Side-chain substitutions in a nanobody directed at LpqH

The starting design was a 122-residue nanobody modelled against LpqH, a lipoprotein from Mycobacterium. It lay across several strands of the target and their adjoining loops, using its three complementarity-determining regions (CDRs) and part of its framework. All structures and effects described here were computed rather than measured, each effect by comparing predicted interfaces. Numbering is sequential along each chain and follows no antibody scheme.

Target sequence: MVCSTNEGRFSIAVGDMLTGVIVGLEPDASAVHSAGLGTVDGVVLSFTEGAPGNNATATKTGNSYKISGTATGVDNAGQQVSKTFEVDATCP

Starting design: QVQLQESGGGSVQAGGSLKLSCAASGRVSSLPYVGWFRQAPGQDREFVATIYENGSTDYADSVKGRFTISRDNAKNTGYLQMNSLKPEDTAVYYCAARVVLPSSKWDFERYWGQGTQVTVSS

Predicted complex (target, then binder):
Amino acid sequence: MVCSTNEGRFSIAVGDMLTGVIVGLEPDASAVHSAGLGTVDGVVLSFTEGAPGNNATATKTGNSYKISGTATGVDNAGQQVSKTFEVDATCP
Amino acid sequence: QVQLQESGGGSVQAGGSLKLSCAASGRVSSLPYVGWFRQAPGQDREFVATIYENGSTDYADSVKGRFTISRDNAKNTGYLQMNSLKPEDTAVYYCAARVVLPSSKWDFERYWGQGTQVTVSS
Repeated sequence: MVCSTNEGRFSIAVGDMLTGVIVGLEPDASAVHSAGLGTVDGVVLSFTEGAPGNNATATKTGNSYKISGTATGVDNAGQQVSKTFEVDATCP
Repeated sequence: QVQLQESGGGSVQAGGSLKLSCAASGRVSSLPYVGWFRQAPGQDREFVATIYENGSTDYADSVKGRFTISRDNAKNTGYLQMNSLKPEDTAVYYCAARVVLPSSKWDFERYWGQGTQVTVSS
């Protein structure tokens, strides 16, 4: 996993570019702004702060983050899909 | 609107070298993540290498020590230097990237290139 700060953006990346999760959040875990879960069972799932049906929260203990919430996408039949997610990461 | 274009593919003899490029075009603020994947005939697409926003890298075990991923942030271009090529490296190589658009620093959109053929003869 990779934790990164660039121009005021803090992000945590876990896994590879196809199946991995990238989370954008405040370094103190006060807010989660975005999460890209990639493609899950043929559906592109993401969390976007403020979007309908989207939510996420984070807690920070030392350098460890626990991030959880609900992401959404649209399946091949055109129906909205919601899926819960959890990311555990430890930053250096 | 954003496009990734691979270049640098071709045919070489075993033991040879190639350098692949992946150039992002369109309205792109930054290219924080670049990855390379490959697909041989009859196989699933497999991971090759990733360079992360902080400059750290990951490689598949099959290419470690032979391939080097890099990035030029000023050109929004990623590279894959492939040395000591083997016939097993024959595949279509795909660039993947996460791109930051000018509209929001939090939006990471994933893009794929169309692929470039690499053929390594024994």

In CDR1, Tyr33 hydrogen-bonded to target Ser11 and lay against Ala13, Met17 and Ile22. In CDR2, Tyr52 touched target Val2, and Glu53 formed a salt bridge with target Arg9. CDR3 set Arg98 against target Met17 and Ile22, and gathered Lys105, Trp106 and Phe108 around target Arg9. Binder Phe37, Thr50, Arg110 and Trp112 met the target loop carrying Met17 and Leu18. Each variant was made from, and compared with, the best design so far, called the baseline.

The first variant changed Tyr33 to Glu and was predicted to be neutral for binding. The tyrosine's hydrogen bond and ring contacts looked useful, and the glutamate could not be placed reliably, so the contacts did not explain this tolerance. The starting design remained the baseline.

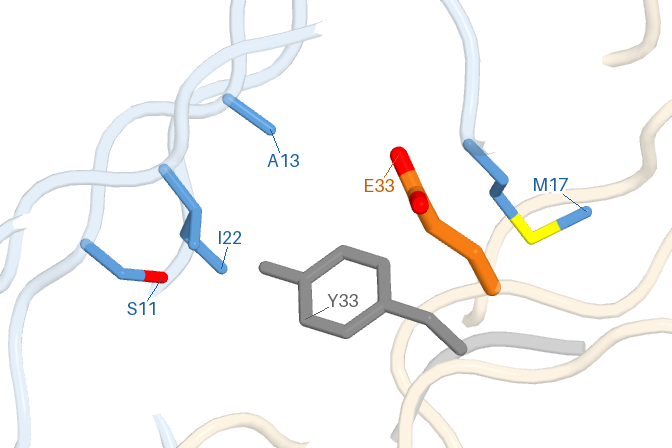
Tyr33 to Glu beside target Ser11, Ala13, Met17 and Ile22, with the old side chain gray, the new one orange and target residues blue. Dashes in these pictures mark polar contacts in a single prediction; the text follows the consensus of the predictions, so the two can differ.

According to the model, Glu53 to Gln likely diminished binding. Besides pairing with target Arg9, the glutamate had hydrogen-bonded to target Ser4 and Asn6. Glutamine has nearly the same shape but no charge, which suggested that the charge mattered, although its own position was uncertain.

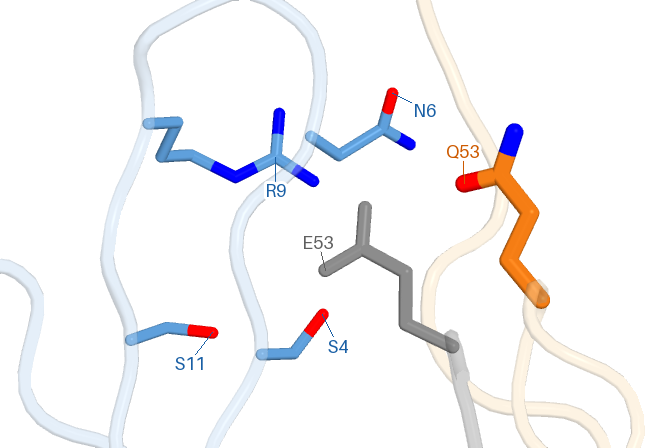
Glu53 to Gln, overlaid on the earlier design's pose, with target Ser4, Asn6, Arg9 and Ser11.

The binder with Tyr33 to His, Tyr52 to Leu and Ser56 to Gly was expected to underperform the baseline. All three substitutions shortened side chains, possibly reducing the cover over target Val2, Ala13, Met17 and Ile22. The new residues had no dependable placement, and none could be blamed individually.

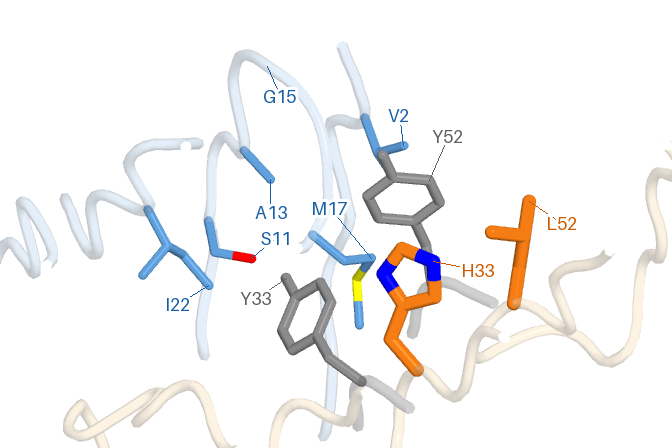
Tyr33 to His and Tyr52 to Leu, with target Val2, Ser11, Ala13, Gly15, Met17 and Ile22.

Ser56 to Ile gave a binder computed to be looser than the baseline. This CDR2 serine had only grazed target Val2. A larger hydrophobic group might seem a natural partner for valine, but the model found no settled arrangement for it, leaving the loss unexplained.

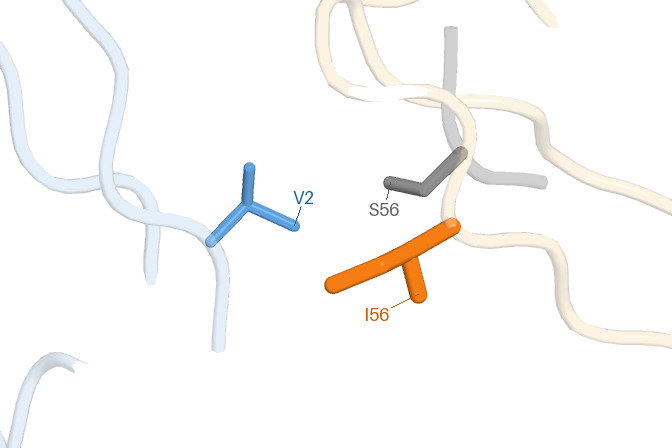
Ser56 to Ile, with target Val2.

With Tyr52 to Gly and Phe108 to Leu, the nanobody was predicted to bind more loosely. The tyrosine had rested on target Val2, and the phenylalanine on target Arg9 and Ile22. Removing both rings plausibly cost packing surface, though the new geometry was unresolved and the two effects could not be separated.

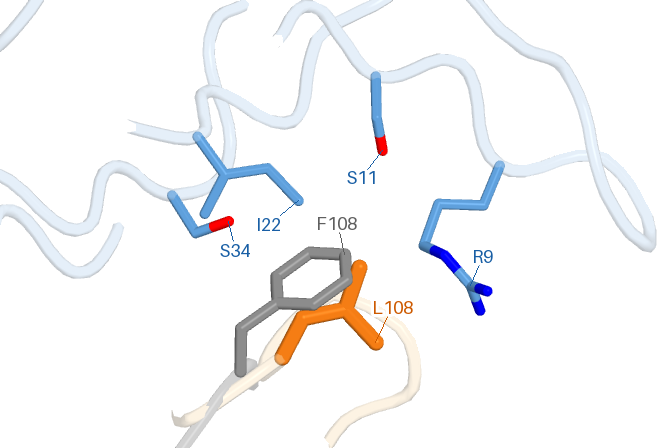
Phe108 to Leu, with target Arg9, Ser11, Ile22 and Ser34.

For Arg98 to Leu, the prediction was better binding. Arginine had lain against target Met17 and Ile22, whereas leucine touched only Ile22, and binder Arg110 lost its hydrogen bond to the backbone of target Leu18. The gain therefore did not come from added contacts. It may have come from removing a charge, which is costly to bury, from a hydrophobic patch. This variant became the baseline.

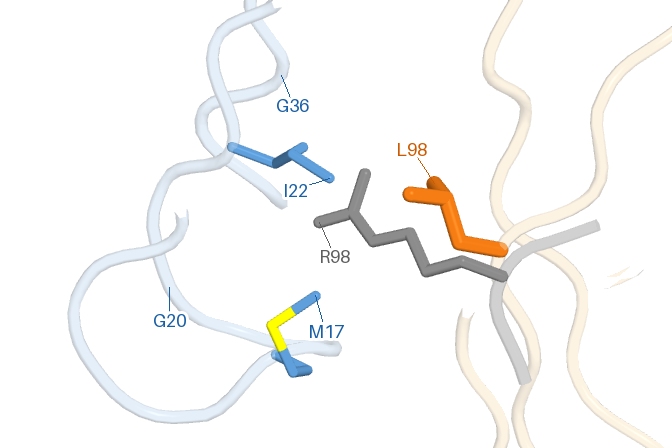
Arg98 to Leu, with target Met17, Gly20, Ile22 and Gly36.

Combining Val100 to Gly with Arg110 to Leu was modelled as strongly destabilizing for binding. Valine had merely brushed target Arg9, but the arginine had donated hydrogen bonds to the target backbone at Met17 and Gly20, which a leucine side chain cannot do. Glycine may also have made CDR3 more flexible. Neither new residue was located with confidence, so both explanations remained tentative.

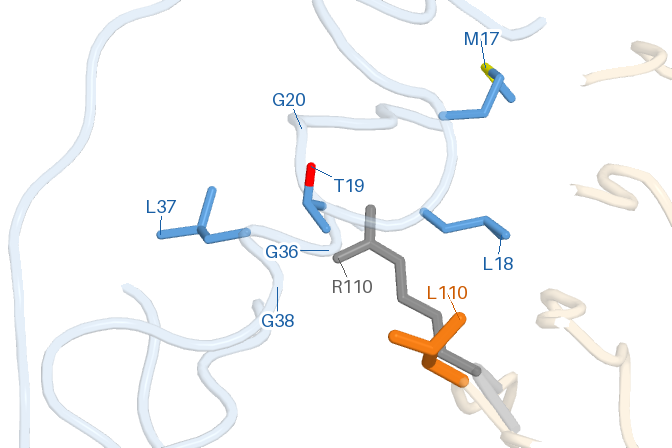
Arg110 to Leu, overlaid on the earlier design's pose, with target Met17, Leu18, Thr19, Gly20, Gly36, Leu37 and Gly38.

The model indicated that Arg110 to Phe alone likely diminished binding greatly. The same hydrogen bonds were given up, and the ring found no well-defined seat. In this baseline, apparently, nothing made up for the arginine's hold on the target loop.

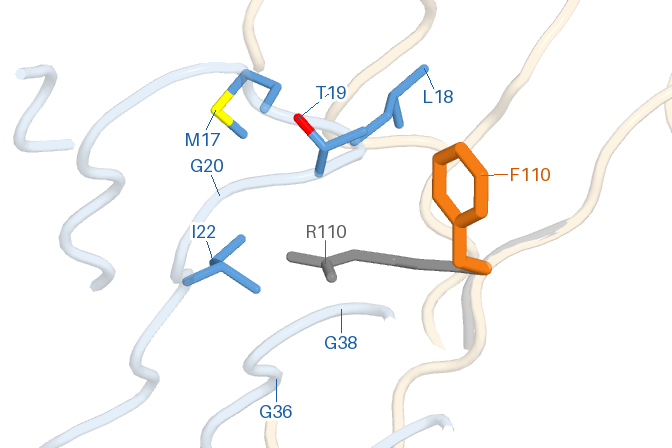
Arg110 to Phe, overlaid on the earlier design's pose, with target Met17, Leu18, Thr19, Gly20, Ile22, Gly36 and Gly38.

The binder with Trp106 to Val was predicted to fall far short of the baseline. Tryptophan had spread over target Arg9, Gly24, Leu25 and His33, while its backbone hydrogen-bonded to target Ser34. Valine, whose placement was uncertain, was probably too small to span that surface.

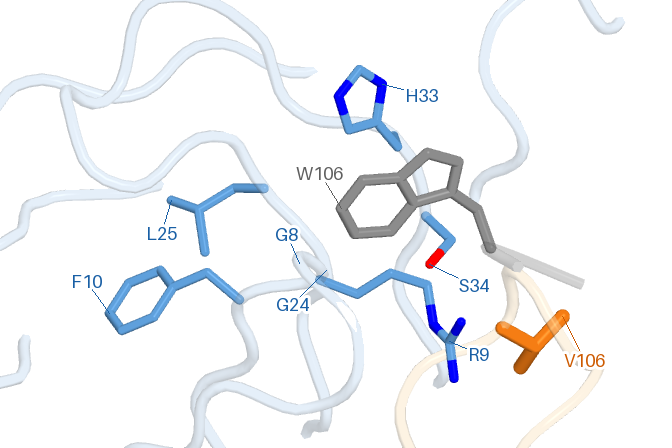
Trp106 to Val, with target Gly8, Arg9, Phe10, Gly24, Leu25, His33 and Ser34.

Pro32 to Ala, Tyr33 to Glu and Leu98 to Trp together gave a binder computed to be tighter than the baseline. Where leucine had reached only target Ile22, tryptophan also reached Met17, Val21, Gly36 and Leu37. Glycine leaves a strand's backbone exposed, offering a good seat for a flat ring. Binder Ala32 touched the target only lightly, Glu33 kept just the contact with target Met17, and binder Ala96 now met that methionine too. The tryptophan was the likeliest contributor, but it was not tested alone. All three substitutions were carried forward.

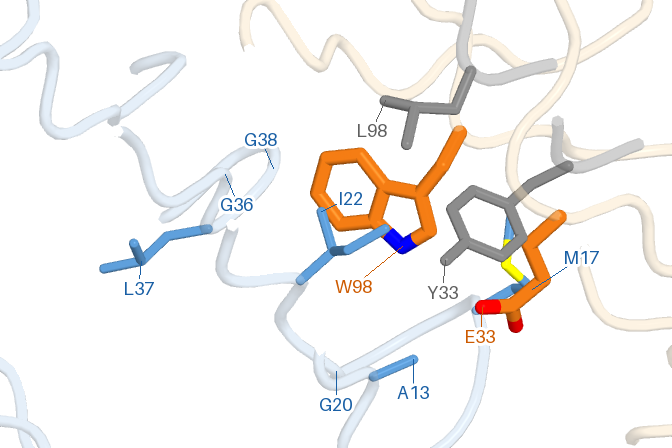
Leu98 to Trp and Tyr33 to Glu, with target Ala13, Met17, Gly20, Ile22, Gly36, Leu37 and Gly38.

With Trp98 to Leu and Arg110 to Leu, the nanobody was expected to hold the target more loosely. The footprint of binder position 98 shrank back to target Ile22. Leu110 still touched target Met17 but lacked the arginine's hydrogen bonds to the backbone of Met17, Leu18 and Gly20, and binder Phe37 parted from target Asp16. Either substitution could have accounted for the decline.

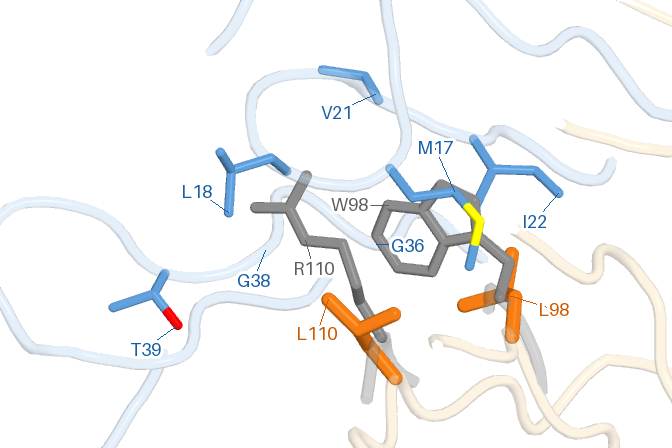
Trp98 to Leu and Arg110 to Leu, with target Met17, Leu18, Val21, Ile22, Gly36, Gly38 and Thr39.

For Ala32 to Leu with Arg110 to Phe, the computed result was better, and both were kept. Leu32 settled against target Ile22, while Phe110 traded the arginine's hydrogen bonds for packing against target Met17, Thr39 and Val44. Binder Glu33, Trp98 and Phe108 gained contacts with target Ile22, Gly38 and Gly24, respectively, although binder Phe37 lost target Asp16. Arg110 to Phe had fared very poorly before, but binder positions 32, 33 and 98 now differed. These residues, perhaps Trp98 especially, may have helped to seat the ring, a reminder that a substitution's effect can depend on its surroundings.

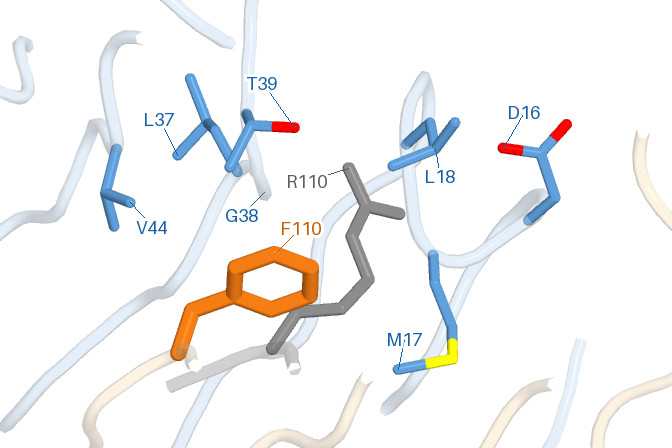
Arg110 to Phe, with target Asp16, Met17, Leu18, Leu37, Gly38, Thr39 and Val44.

The variant carrying Asp58 to Arg and Val100 to Ile was predicted to stabilize binding and became the baseline. The aspartate had made no lasting contact, whereas arginine reached target Asp16, plausibly helped by their opposite charges. Isoleucine firmed up the valine's glancing contact with target Arg9. Binder Ser56 also gained target Val2, while binder Glu33 and Trp106 lost target Ile22 and Leu25, respectively. Neither substitution could be credited separately.

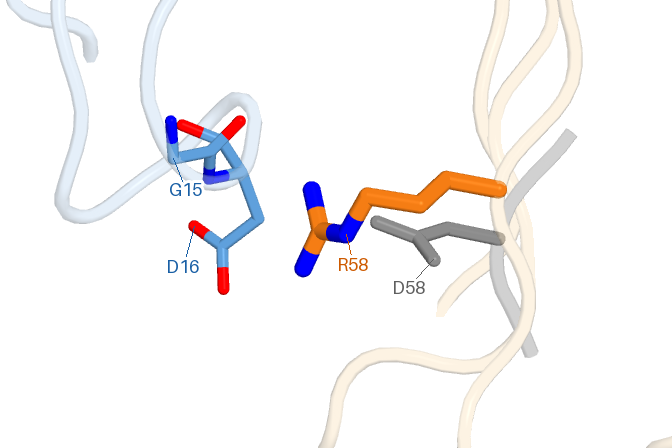
Asp58 to Arg, with target Gly15 and Asp16.

By the model's account, Lys105 to Tyr likely weakened binding. Lysine had hydrogen-bonded to the backbone of target Gly8. Tyrosine instead leaned on target Arg9 and bonded to it through its own backbone, and binder Trp98 picked up target Leu37. These gains apparently did not repay the loss of the lysine's bond or charge.

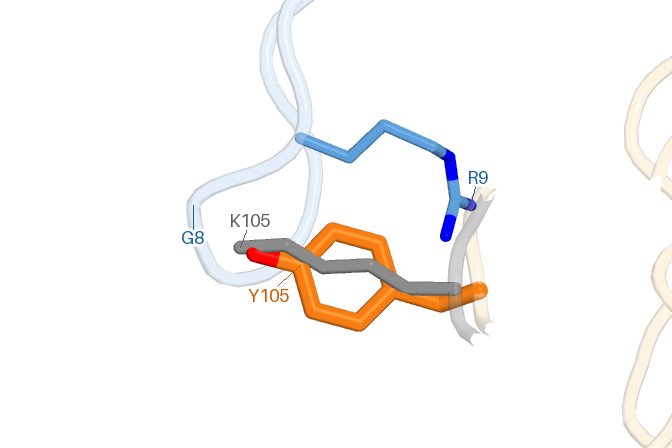
Lys105 to Tyr, with target Gly8 and Arg9.

The binder with Trp98 to His and Trp106 to Asn was predicted to trail the baseline by a wide margin. Histidine retained target Ile22 and Gly36 but not Gly38. Asparagine kept target His33 and the backbone bond to Ser34 but lost Arg9 and Gly24, as did binder Phe108. New contacts elsewhere, with target Gly8 and Ile22, did not compensate. The result again suggested a need for broad rings, without showing which loss mattered more.

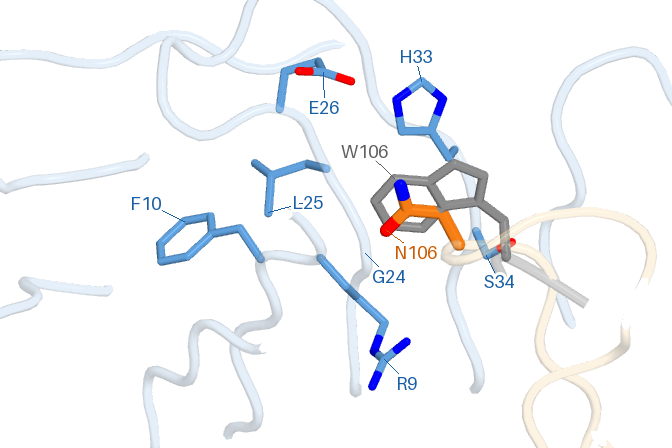
Trp106 to Asn, with target Arg9, Phe10, Gly24, Leu25, Glu26, His33 and Ser34.

Phe108 to Trp gave a binder modelled as tighter than the baseline, and it was retained. Phenylalanine had touched target Arg9, Gly24 and Ser34. Tryptophan left Arg9 but stretched across target Ile22, Val23, Gly24, Ser34 and Ala35, and binder Trp106 gained packing against that serine. Wider coverage of the strands probably outweighed the loss of the hydrogen bond between binder Glu53 and target Asn6.

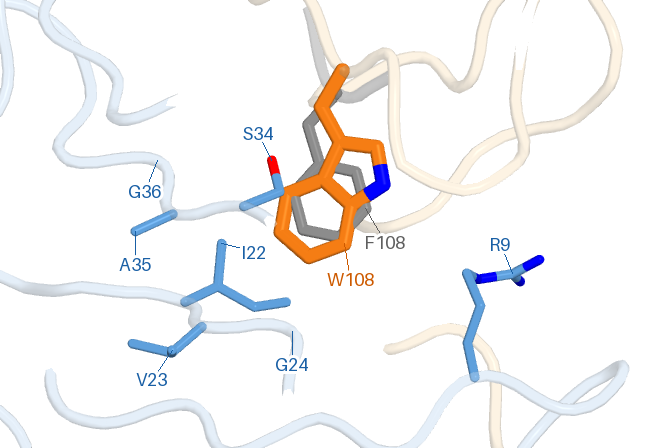
Phe108 to Trp, with target Arg9, Ile22, Val23, Gly24, Ser34, Ala35 and Gly36.

This last variant was the best overall, with a confidently modelled interface and far better predicted binding than the start. It carried Pro32 to Leu, Tyr33 to Glu, Asp58 to Arg, Arg98 to Trp, Val100 to Ile, Phe108 to Trp and Arg110 to Phe.

Final design: QVQLQESGGGSVQAGGSLKLSCAASGRVSSLLEVGWFRQAPGQDREFVATIYENGSTRYADSVKGRFTISRDNAKNTGYLQMNSLKPEDTAVYYCAAWVILPSSKWDWEFYWGQGTQVTVSS

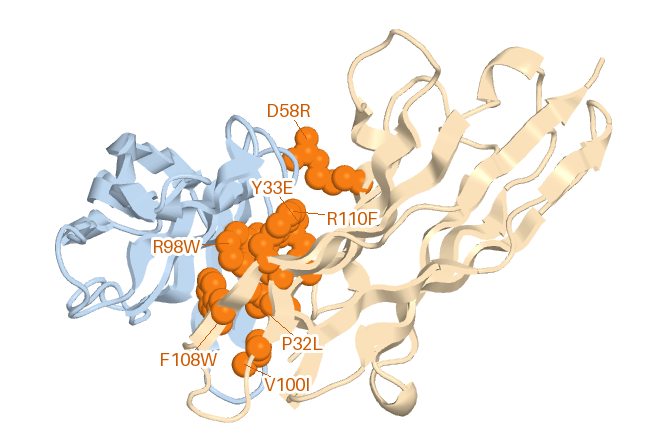
The final complex, with the target pale blue, the binder pale orange and side chains that differ from the start as orange spheres.

Against LpqH, the predictions favored an interface carried by large aromatic side chains in CDR3. Tryptophans at binder positions 98, 106 and 108 covered the target strands around Ile22, Gly24, Ser34 and Gly36. Binder position 110 did best with arginine bonded to the target's Met17 loop until Leu32, Glu33 and Trp98 accompanied a phenylalanine there. Around this core, the predictions favored binder Glu53 opposite target Arg9 and binder Lys105 beside target Gly8. As parts of combined changes, they also favored aliphatic residues at binder positions 32 and 100, and arginine at 58 near target Asp16. They argued against shrinking the core rings, placing arginine at binder position 98, neutralizing Glu53, or introducing isoleucine at 56 or tyrosine at 105.